Our target is a DUF2087 domain-containing protein from Amycolatopsis, possibly just one domain of it.

Target sequence: MASPEALVSALADPERLMLFARICTSPDGLPIAEDRHTAKLAMRLVSAGIVTVDGDRYRAVPQAFRDSLAKPANDPLEALFSRGRLTAIPRPGKLRQALLVKLAEQFEPGRVYTEPEVRAKLAAIYEDHAALRRYLVDAGLLQRSNDGRAYGRPAEARSGLETDGRRTHV

Starting antibody Fv, with heavy chain (HC) and light chain (LC): VH: QVQLQQSGAELMKPGASVKISCKATGYSFIDYDIEWVKQRPGHGLEWIGEIDPENGNTNYNEKFKGKATFTADTSSNTAYMQLSSLTSEDSAVYYCARVGGIEPVPMKYWGQGTSVTVSS VL: DIKMTQSPSSMYASLGERVTITCKASQDISDKLSWFQQKPGKSPKTLIYRASNLVDGVPSRFSGSGSGQDYSLTISSLEYEDMGIYYCLQHSSSPSTFGSGTKLEIK

Predicted complex (target, then binder):
Amino acid sequence: MASPEALVSALADPERLMLFARICTSPDGLPIAEDRHTAKLAMRLVSAGIVTVDGDRYRAVPQAFRDSLAKPANDPLEALFSRGRLTAIPRPGKLRQALLVKLAEQFEPGRVYTEPEVRAKLAAIYEDHAALRRYLVDAGLLQRSNDGRAYGRPAEARSGLETDGRRTHV
Amino acid sequence: QVQLQQSGAELMKPGASVKISCKATGYSFIDYDIEWVKQRPGHGLEWIGEIDPENGNTNYNEKFKGKATFTADTSSNTAYMQLSSLTSEDSAVYYCARVGGIEPVPMKYWGQGTSVTVSS
Amino acid sequence: DIKMTQSPSSMYASLGERVTITCKASQDISDKLSWFQQKPGKSPKTLIYRASNLVDGVPSRFSGSGSGQDYSLTISSLEYEDMGIYYCLQHSSSPSTFGSGTKLEIK
């Protein structure tokens, strides 16, 4: 599925735009071009997904424009964000776990963060950053030192991947 | 608007090489071949060849193989023709041109020309 | 290579006169012929493509005709701005080849 930028780019040449218009106004499709210059322009439109080859004819694909504007609105994780900020923490369950995994990706595995650094990263996302931090620690996606001064993202999952001689970090 | 802007006039000595530029604006440079044409004073027009800027593929008139070399720089939207081993027969005005429309119209757009003078 | 024999090489004509310029190809070029005008100090300009099609913006007094090997450009009523050199070009076979040109002068 092409991005809106890709569709705009496909039409950003005056003669390629006119070719697309001719294809759109050809009710039975436009016969495939005999000359290689027109064929090259048409293939740019095909590659962008706004024209398709149907037998010996080009046909417009107007659905491509609507598809390019469809935010993944049925992606429930992305629906939680507005303007790059989290609007609410979902109830406990699968969606909350997915959110916490996504938020944990902001931390580099193996790097140690101070409490102010963790706070700054999470506060940029959500007003109640302390709740997010607590949920990340409770889920095992962030680890807190015994004195509470340092936080780290586990380099390895606690799924039993490496148990012989590996220690939980403090 | 499609525009082809060529480099300025060149005064050259025999045996030297010269490189002529053709800067394209107003359209998608990689989508259209650039053609080159020679015009000697009082002798009319000769087709030298063409280049596809997307992949660098060239098609030369056999008469000009070894004389002319085409290149294109997609970062600057500029086509180039290098003429090697210049002689007085290379003294001419050189044009770049582009096909137009979806009809198509051969050489609908022309550069302003570059005069090359080879003097001993 | 396809040779284009263009005639006449030069001509004088009066304002308002009908002018005809011819090109003969050494073989059938299947209407893949264009006509160009070059005014003094200017780049060539395409007038006619595919033997008989007028480029947008070219005055309707210009017309092209012919088929096979024999083609002509006609100016129905000559105007001062029509002075210059006229070339035909075939693009049926590589290399594309031009006629030798017709210099058109008024009076």
């Amino acid at each position: 599925m092409a991005s809106p930028e890709a569709l705009v780019s496909a039409l950003a040449d005056p003669e390629r735009l006119m070719l697309f218009a001719r294809i759109c106004t050809s009710p039975d499709g436009l016969p495939i071009a005999e000359d290689r210059h027109t064929a090259k322009l048409a293939m740019r439109l095909v590659s962008a997904g706004i024209v398709t080859v149907d037998g010996d004819r080009y046909r417009a694909v107007p659905q491509a424009f609507r598809d390019s504007l469809a935010k993944p609105a049925n992606d429930p994780l992305e629906a939680l964000f507005s303007r790059g900020r989290l609007t609410a923490i979902p109830r406990p369950g699968k969606l909350r776990q997915a959110l916490l995994v996504k938020l944990a990706e902001q931390f580099e595995p193996g790097r140690v963060y101070t409490e102010p650094e963790v706070r700054a990263k999470l506060a940029a996302i959500y007003e109640d950053h302390a709740a997010l931090r607590r949920y990340l620690v409770d889920a095992g996606l962030l680890q807190r030192s015994n004195d509470g001064r340092a936080y780290g993202r586990p380099a390895e999952a606690r799924s039993g991947l490496e148990t012989d001689g590996r220690r939980t970090h403090v | 608007q499609v525009q082809l802007q060529q480099s300025g006039a060149e005064l050259m000595k025999p045996g030297a090489s010269v490189k002529i530029s053709c800067k394209a604006t107003g359209y998608s440079f990689i989508d259209y071949d650039i053609e080159w044409v020679k015009q000697r004073p009082g002798h009319g027009l000769e087709w030298i060849g063409e280049i596809d800027p997307e992949n660098g593929n060239t098609n030369y008139n056999e008469k000009f193989k070894g004389k002319a070399t085409f290149t294109a720089d997609t970062s600057s939207n500029t086509a180039y023709m290098q003429l090697s081993s210049l002689t007085s027969e290379d003294s001419a005005v050189y044009y770049c041109a582009r096909v137009g429309g979806i009809e198509p119209v051969p050489m609908k757009y022309w550069g302003q020309g570059t005069s090359v003078t080879v003097s001993s | 290579d396809i040779k284009m024999t263009q005639s006449p090489s030069s001509m004088y004509a009066s304002l308002g006169e009908r002018v005809t310029i011819t090109c003969k190809a050494s073989q059938d070029i299947s209407d893949k012929l264009s006509w160009f005008q070059q005014k003094p100090g200017k780049s060539p300009k395409t007038l006619i493509y595919r033997a008989s099609n007028l480029v947008d913006g070219v005055p309707s007094r210009f017309s092209g005709s012919g088929s096979g090997q024999d083609y002509s450009l006609t100016i129905s009523s000559l105007e001062y701005e029509d002075m210059g050199i006229y070339y035909c070009l075939q693009h049926s076979s590589s290399p594309s080849t031009f006629g030798s040109g017709t210099k058109l002068e008024i009076k």

The site is mostly helical and rich in charge. Its helices present basic R16, R22, R36, K40 and R44, acidic E15, polar H37 and T38, and hydrophobic M18, L19 and L41. Loops add acidic D13, E34 and D35.

Antibody residues are marked HC or LC and numbered sequentially along each chain; unmarked residues belong to the target. Every structure and binding outcome here is computed, not measured. The starting Fv is our first running best.

## Variant 1: HC D33Q

We begin in CDR-H1, where HC D33 forms a salt bridge with R36 and rests against H37. Glutamine is longer and neutral. When we examine predicted binding, the result is parity with the running best, so we keep the aspartate.

HC Q33 hydrogen-bonds to H37, while HC D31 loses touch with L41 and HC Y32 loses its hydrogen bond to E15. The gains and losses may roughly cancel.

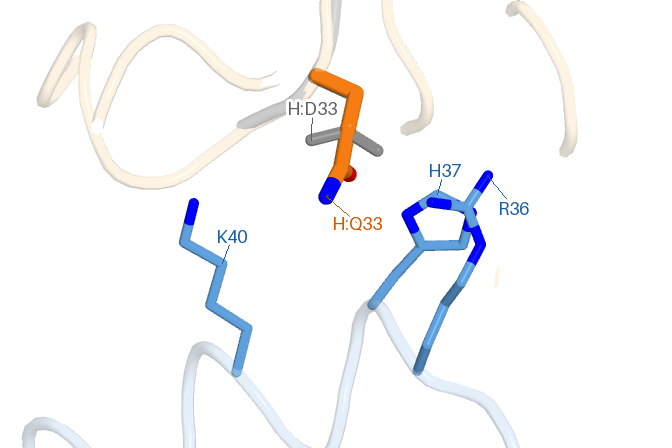
HC D33Q near R36, H37 and K40, with the old binder laid onto the new pose, the old side chain gray, the new one orange and target residues blue. These views use one predicted model apiece and draw its polar contacts as dashes; the text goes by what most predictions agree on, which may be fewer bonds.

## Variant 2: HC D31G

HC D31 pairs with both R16 and R44 and leans on L41 and R44. Glycine removes that side chain. The bottom line is much poorer predicted binding.

The variant has no reliable placement on the target. We can infer that an acid between two arginines is an important anchor, although glycine may also loosen the loop.

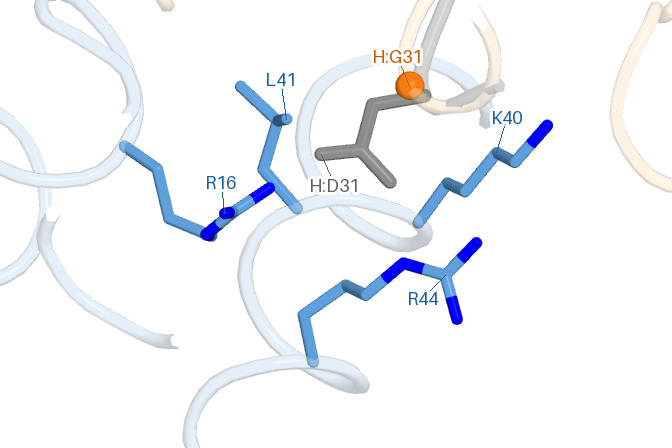
HC D31G laid onto the earlier pose, with R16, K40, L41 and R44.

## Variant 3: HC D52Q

In CDR-H2, HC D52 makes a salt bridge with K40, and this substitution offers a longer amide instead. The variant is predicted to underperform the running best.

Its bound position is uncertain. Glutamine can hydrogen-bond to lysine but cannot balance its charge, which may explain the loss.

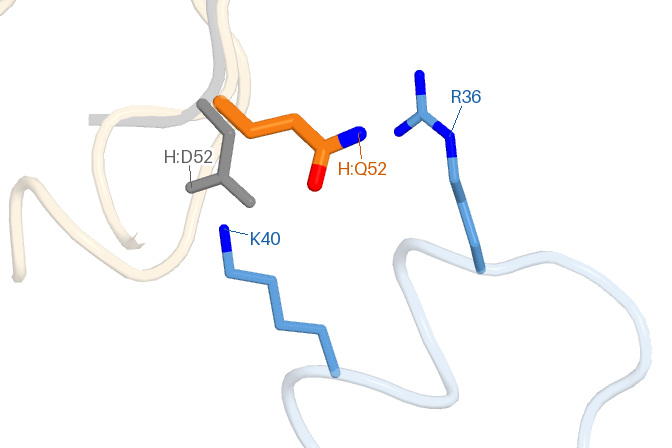
HC D52Q beside R36 and K40.

## Variant 4: HC G101P

Now to CDR-H3, where HC G101 hydrogen-bonds to E15 through its backbone. Putting proline here is likely a major setback for predicted binding.

No dependable complex emerges. Proline lacks a backbone NH and restricts the chain's shape, and either could disrupt this close approach.

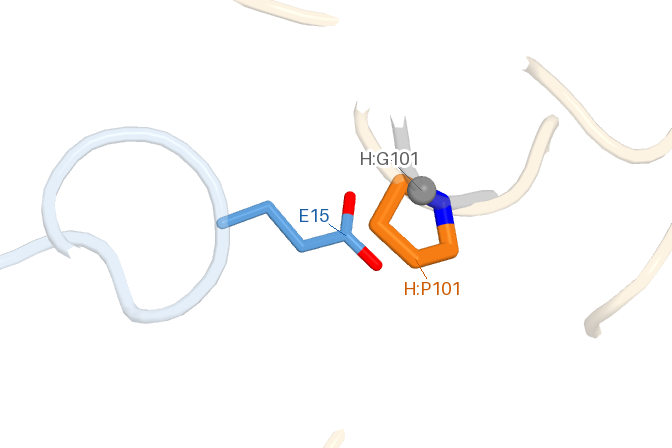
HC G101P laid onto the earlier pose, with E15.

## Variant 5: HC Y27N

HC Y27, in CDR-H1, only grazes D13. We look at predicted binding with the smaller asparagine and find it about level with the running best, so tyrosine stays.

HC N27 also just brushes D13. Elsewhere, HC Y32 settles against E15, HC I102 against M18 and HC P104 against H37, without evident benefit. Position 27 seems peripheral.

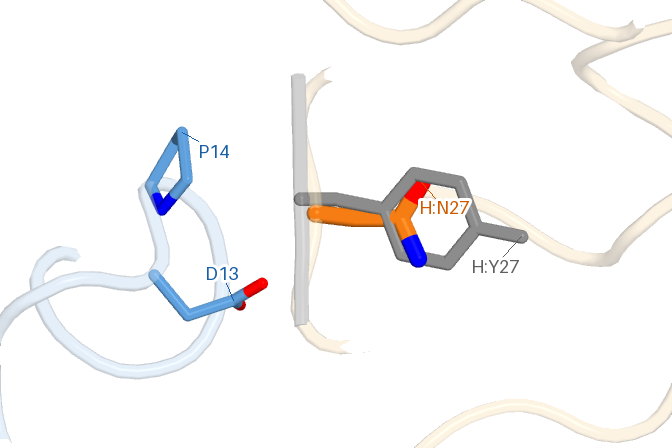
HC Y27N near D13 and P14.

## Variant 6: HC S28R

Next door, HC S28 lies against D13 and hydrogen-bonds to it through the backbone. Arginine brings length and positive charge. The upshot is far poorer predicted binding.

We get no trustworthy pose. Arginine could in principle pair with D13, but R16 and R44 are also nearby, so repulsion or crowding may dominate.

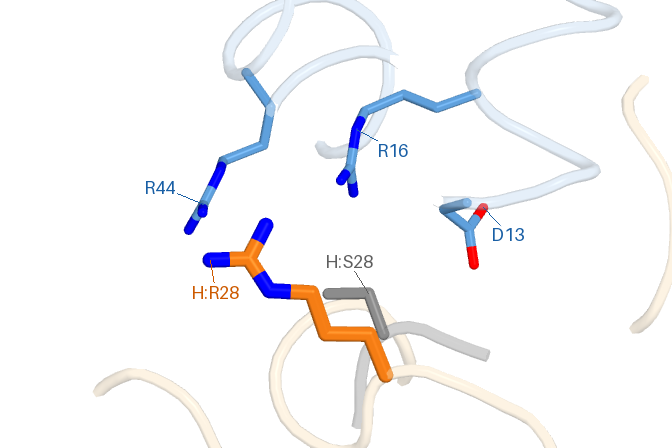
HC S28R with D13, R16 and R44.

## Variant 7: HC G101Q

We return to HC G101 and its backbone bond to E15, this time with glutamine. Against the running best, the prediction falls far short.

Again the binding arrangement is unresolved. Glutamine keeps the NH that proline lacks, so the two results together suggest a need for glycine's small size or backbone freedom.

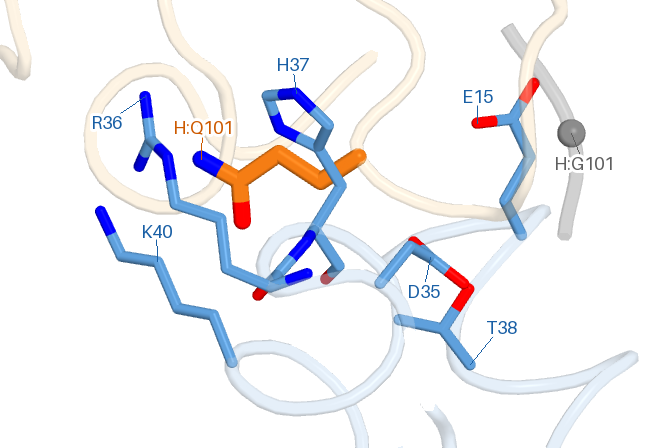
HC G101Q laid onto the earlier pose, with E15, D35, R36, H37, T38 and K40.

## Variant 8: HC D33Y

Here an aromatic ring replaces HC D33, the acid that pairs with R36 and touches H37. For predicted binding, this is likely a wash, and we leave it behind.

HC Y33 lies against R36 and K40. HC Y32 gains packing with E15 and HC D52 with K40, but HC S28 leaves D13 and HC D31 leaves L41. As with glutamine, other contacts seem able to replace this salt bridge.

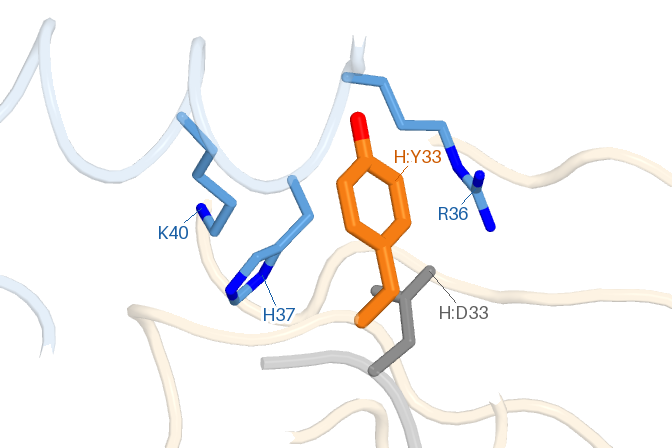
HC D33Y with R36, H37 and K40.

## Variant 9: HC S28N, Y32S and I102K

Three positions change together. HC S28 contacts D13; HC Y32 hydrogen-bonds to D13 and E15 and packs against D13 and L41; HC I102 rests on L19 and R22. Predicted binding shows a large loss relative to the running best.

The model cannot place this variant convincingly. Serine may be too short to reach the two acids, and lysine may be repelled by R22, but we cannot single out a cause.

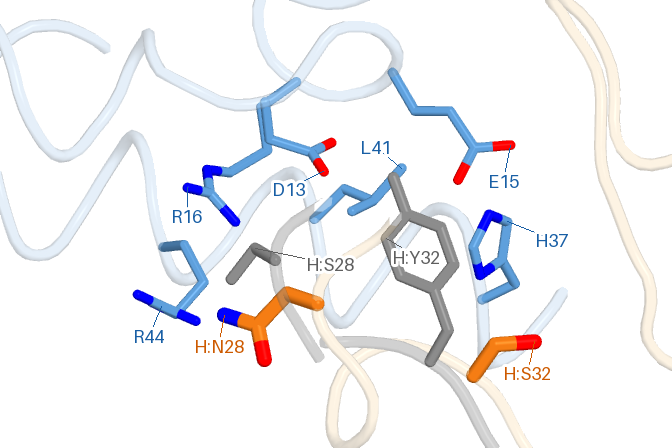
HC Y32S and S28N with D13, E15, R16, H37, L41 and R44.

## Variant 10: HC Y32K, V99N and P104Y

HC Y32, which contacts D13, E15 and L41, now becomes lysine. In CDR-H3, HC V99 sits against H37 and HC P104 against D35. The bottom line on this trio is greatly improved predicted binding, and it becomes the running best.

HC K32 forms salt bridges with both D13 and E15 while still touching L41. HC N99 stays against H37, and HC Y104 covers both D35 and H37. Elsewhere, the HC G100 backbone bonds to H37, HC D33 pairs with K40 and HC I30 reaches R83, while HC S28 releases D13 and HC D31 releases L41.

A positive charge between two acids and a broad ring over H37 are both plausible contributors, but the credit belongs to the set.

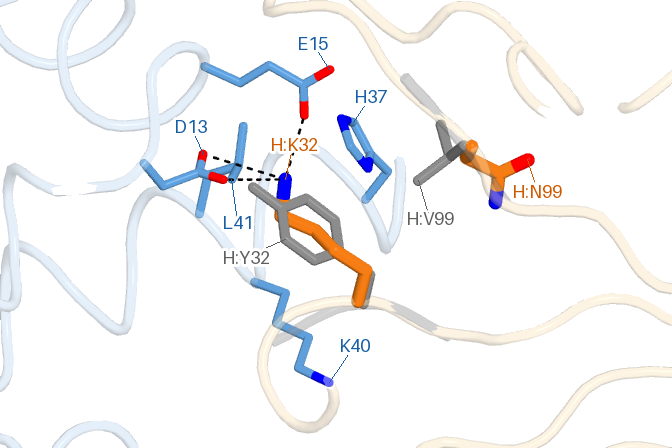
HC Y32K and V99N with D13, E15, H37, K40 and L41, the old binder laid onto the new pose.

## Variant 11: HC D33Q

In the new running best, HC D33 packs against R36 and forms salt bridges with R36 and K40. With glutamine there, the variant is predicted to outperform the running best, and we carry it forward.

HC Q33 hydrogen-bonds to the R36 backbone and packs against R36 and K40. HC E50 gains a salt bridge with R36 as HC D52 loses one, and HC D52 gains packing with K40. HC D31 comes close to the like-charged D13.

Perhaps neighboring acids can satisfy the positive charges, freeing the amide to bond to backbone. This same substitution was neutral earlier, so its value appears to depend on its surroundings.

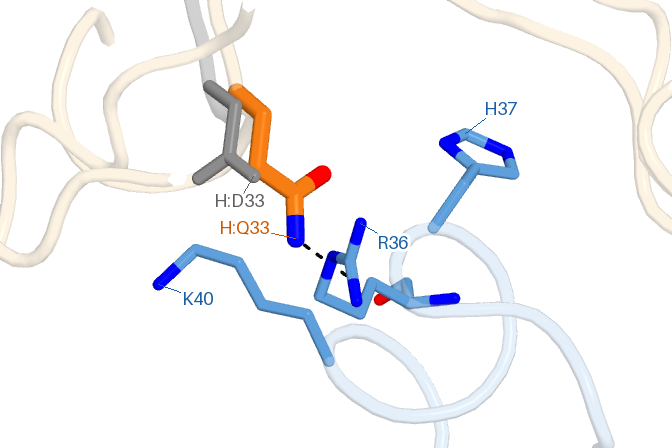
HC D33Q with R36, H37 and K40.

## Variant 12: HC I102S

HC I102 now rests on E15, M18 and L19, and serine is smaller and polar. The substitution is likely an improvement in predicted binding, giving us a new running best.

HC S102 still touches M18 and L19 and adds a backbone hydrogen bond to R22. A smaller side chain may let the loop settle into position for that bond.

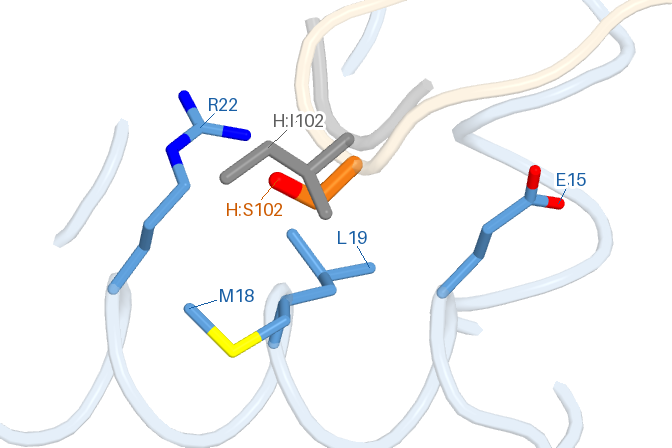
HC I102S with E15, M18, L19 and R22.

## Variant 13: HC Y104K

HC Y104 lies across D35 and H37. We examine predicted binding with lysine in its place, and the result is a large loss relative to the running best.

No credible pose remains. Although D35 offers an opposite charge, a flexible lysine probably cannot replace the ring's broad surface, and nearby R22 may repel it.

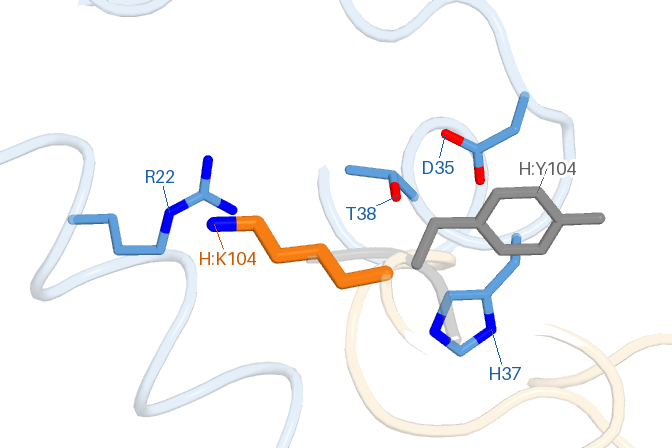
HC Y104K laid onto the earlier pose, with R22, D35, H37 and T38.

## Variant 14: LC S30G

LC S30, in CDR-L1, makes no lasting contact with the target. With glycine, predicted binding is essentially unaffected, and we retain serine.

LC G30 makes no lasting contact either, consistent with a position outside the interface.

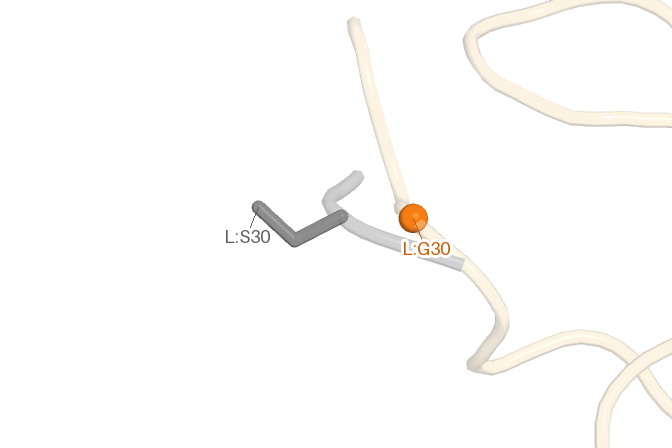
LC S30G, with no target residue close enough to draw.

## Variant 15: HC K32Y, G100A and Y104F

HC K32 bridges D13 and E15 and touches L41, HC G100 bonds to H37 through its backbone, and HC Y104 covers D35 and H37. This set is predicted to underperform the running best by a wide margin.

Its placement is unreliable. It removes a positive charge, adds a methyl group beside a backbone contact and deletes a hydroxyl, and any of these could contribute.

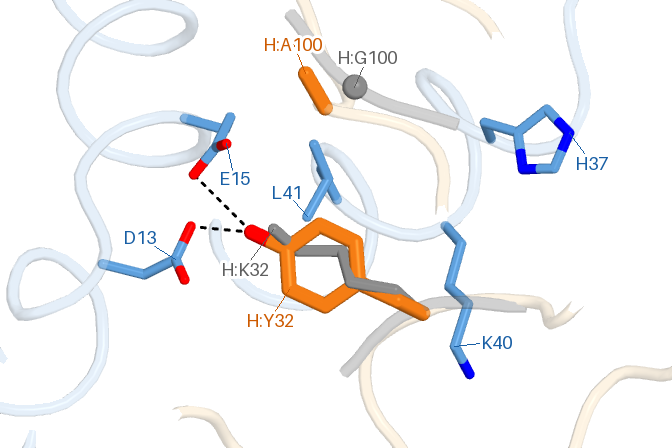
HC K32Y and G100A with D13, E15, H37, K40 and L41.

## What this target wants

The overall best is variant 12, carrying HC Y32K, D33Q, V99N, I102S and P104Y. It has a confidently modelled interface and is predicted to bind far better than the starting Fv.

Final sequence: VH: QVQLQQSGAELMKPGASVKISCKATGYSFIDKQIEWVKQRPGHGLEWIGEIDPENGNTNYNEKFKGKATFTADTSSNTAYMQLSSLTSEDSAVYYCARNGGSEYVPMKYWGQGTSVTVSS VL: DIKMTQSPSSMYASLGERVTITCKASQDISDKLSWFQQKPGKSPKTLIYRASNLVDGVPSRFSGSGSGQDYSLTISSLEYEDMGIYYCLQHSSSPSTFGSGTKLEIK

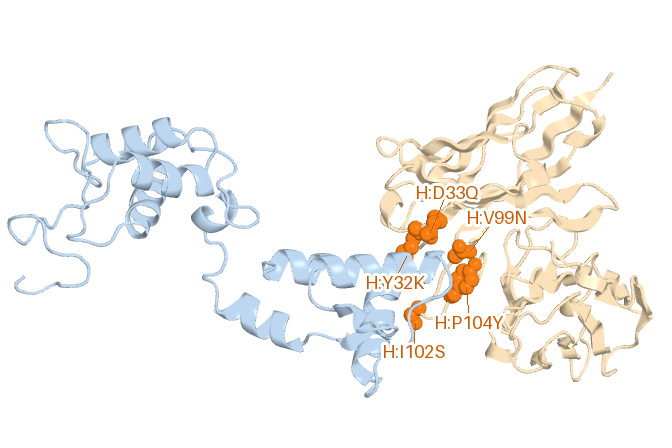
The final complex, with the target pale blue, the binder pale orange and side chains that differ from the start as orange spheres.

The predictions favor a heavy-chain interface with carefully placed charges: an acid at HC 31 for R16 and R44, an acid at HC 52 for K40, and lysine at HC 32 for D13 and E15, although that lysine was never tested alone. In this setting, HC 33 does better with neutral glutamine against R36.

Further modelled salt bridges, untested by substitution, join HC E50 to R36, HC E54 to K40, HC R98 to E15, HC E103 to R22 and LC K32 to E34.

In CDR-H3, the predictions favor a close backbone approach, with glycines at HC 100 and 101 beside H37 and E15 and a small serine at HC 102 by M18, L19 and R22. HC N99 meets H37, and a tyrosine ring at HC 104 covers D35 and H37.

They argue against removing the acids at HC 31 and 52, replacing HC G101, or introducing arginine at HC 28 or lysine at HC 104. Where the target's acids and bases sit this close together, a new charge probably has to suit all its neighbors.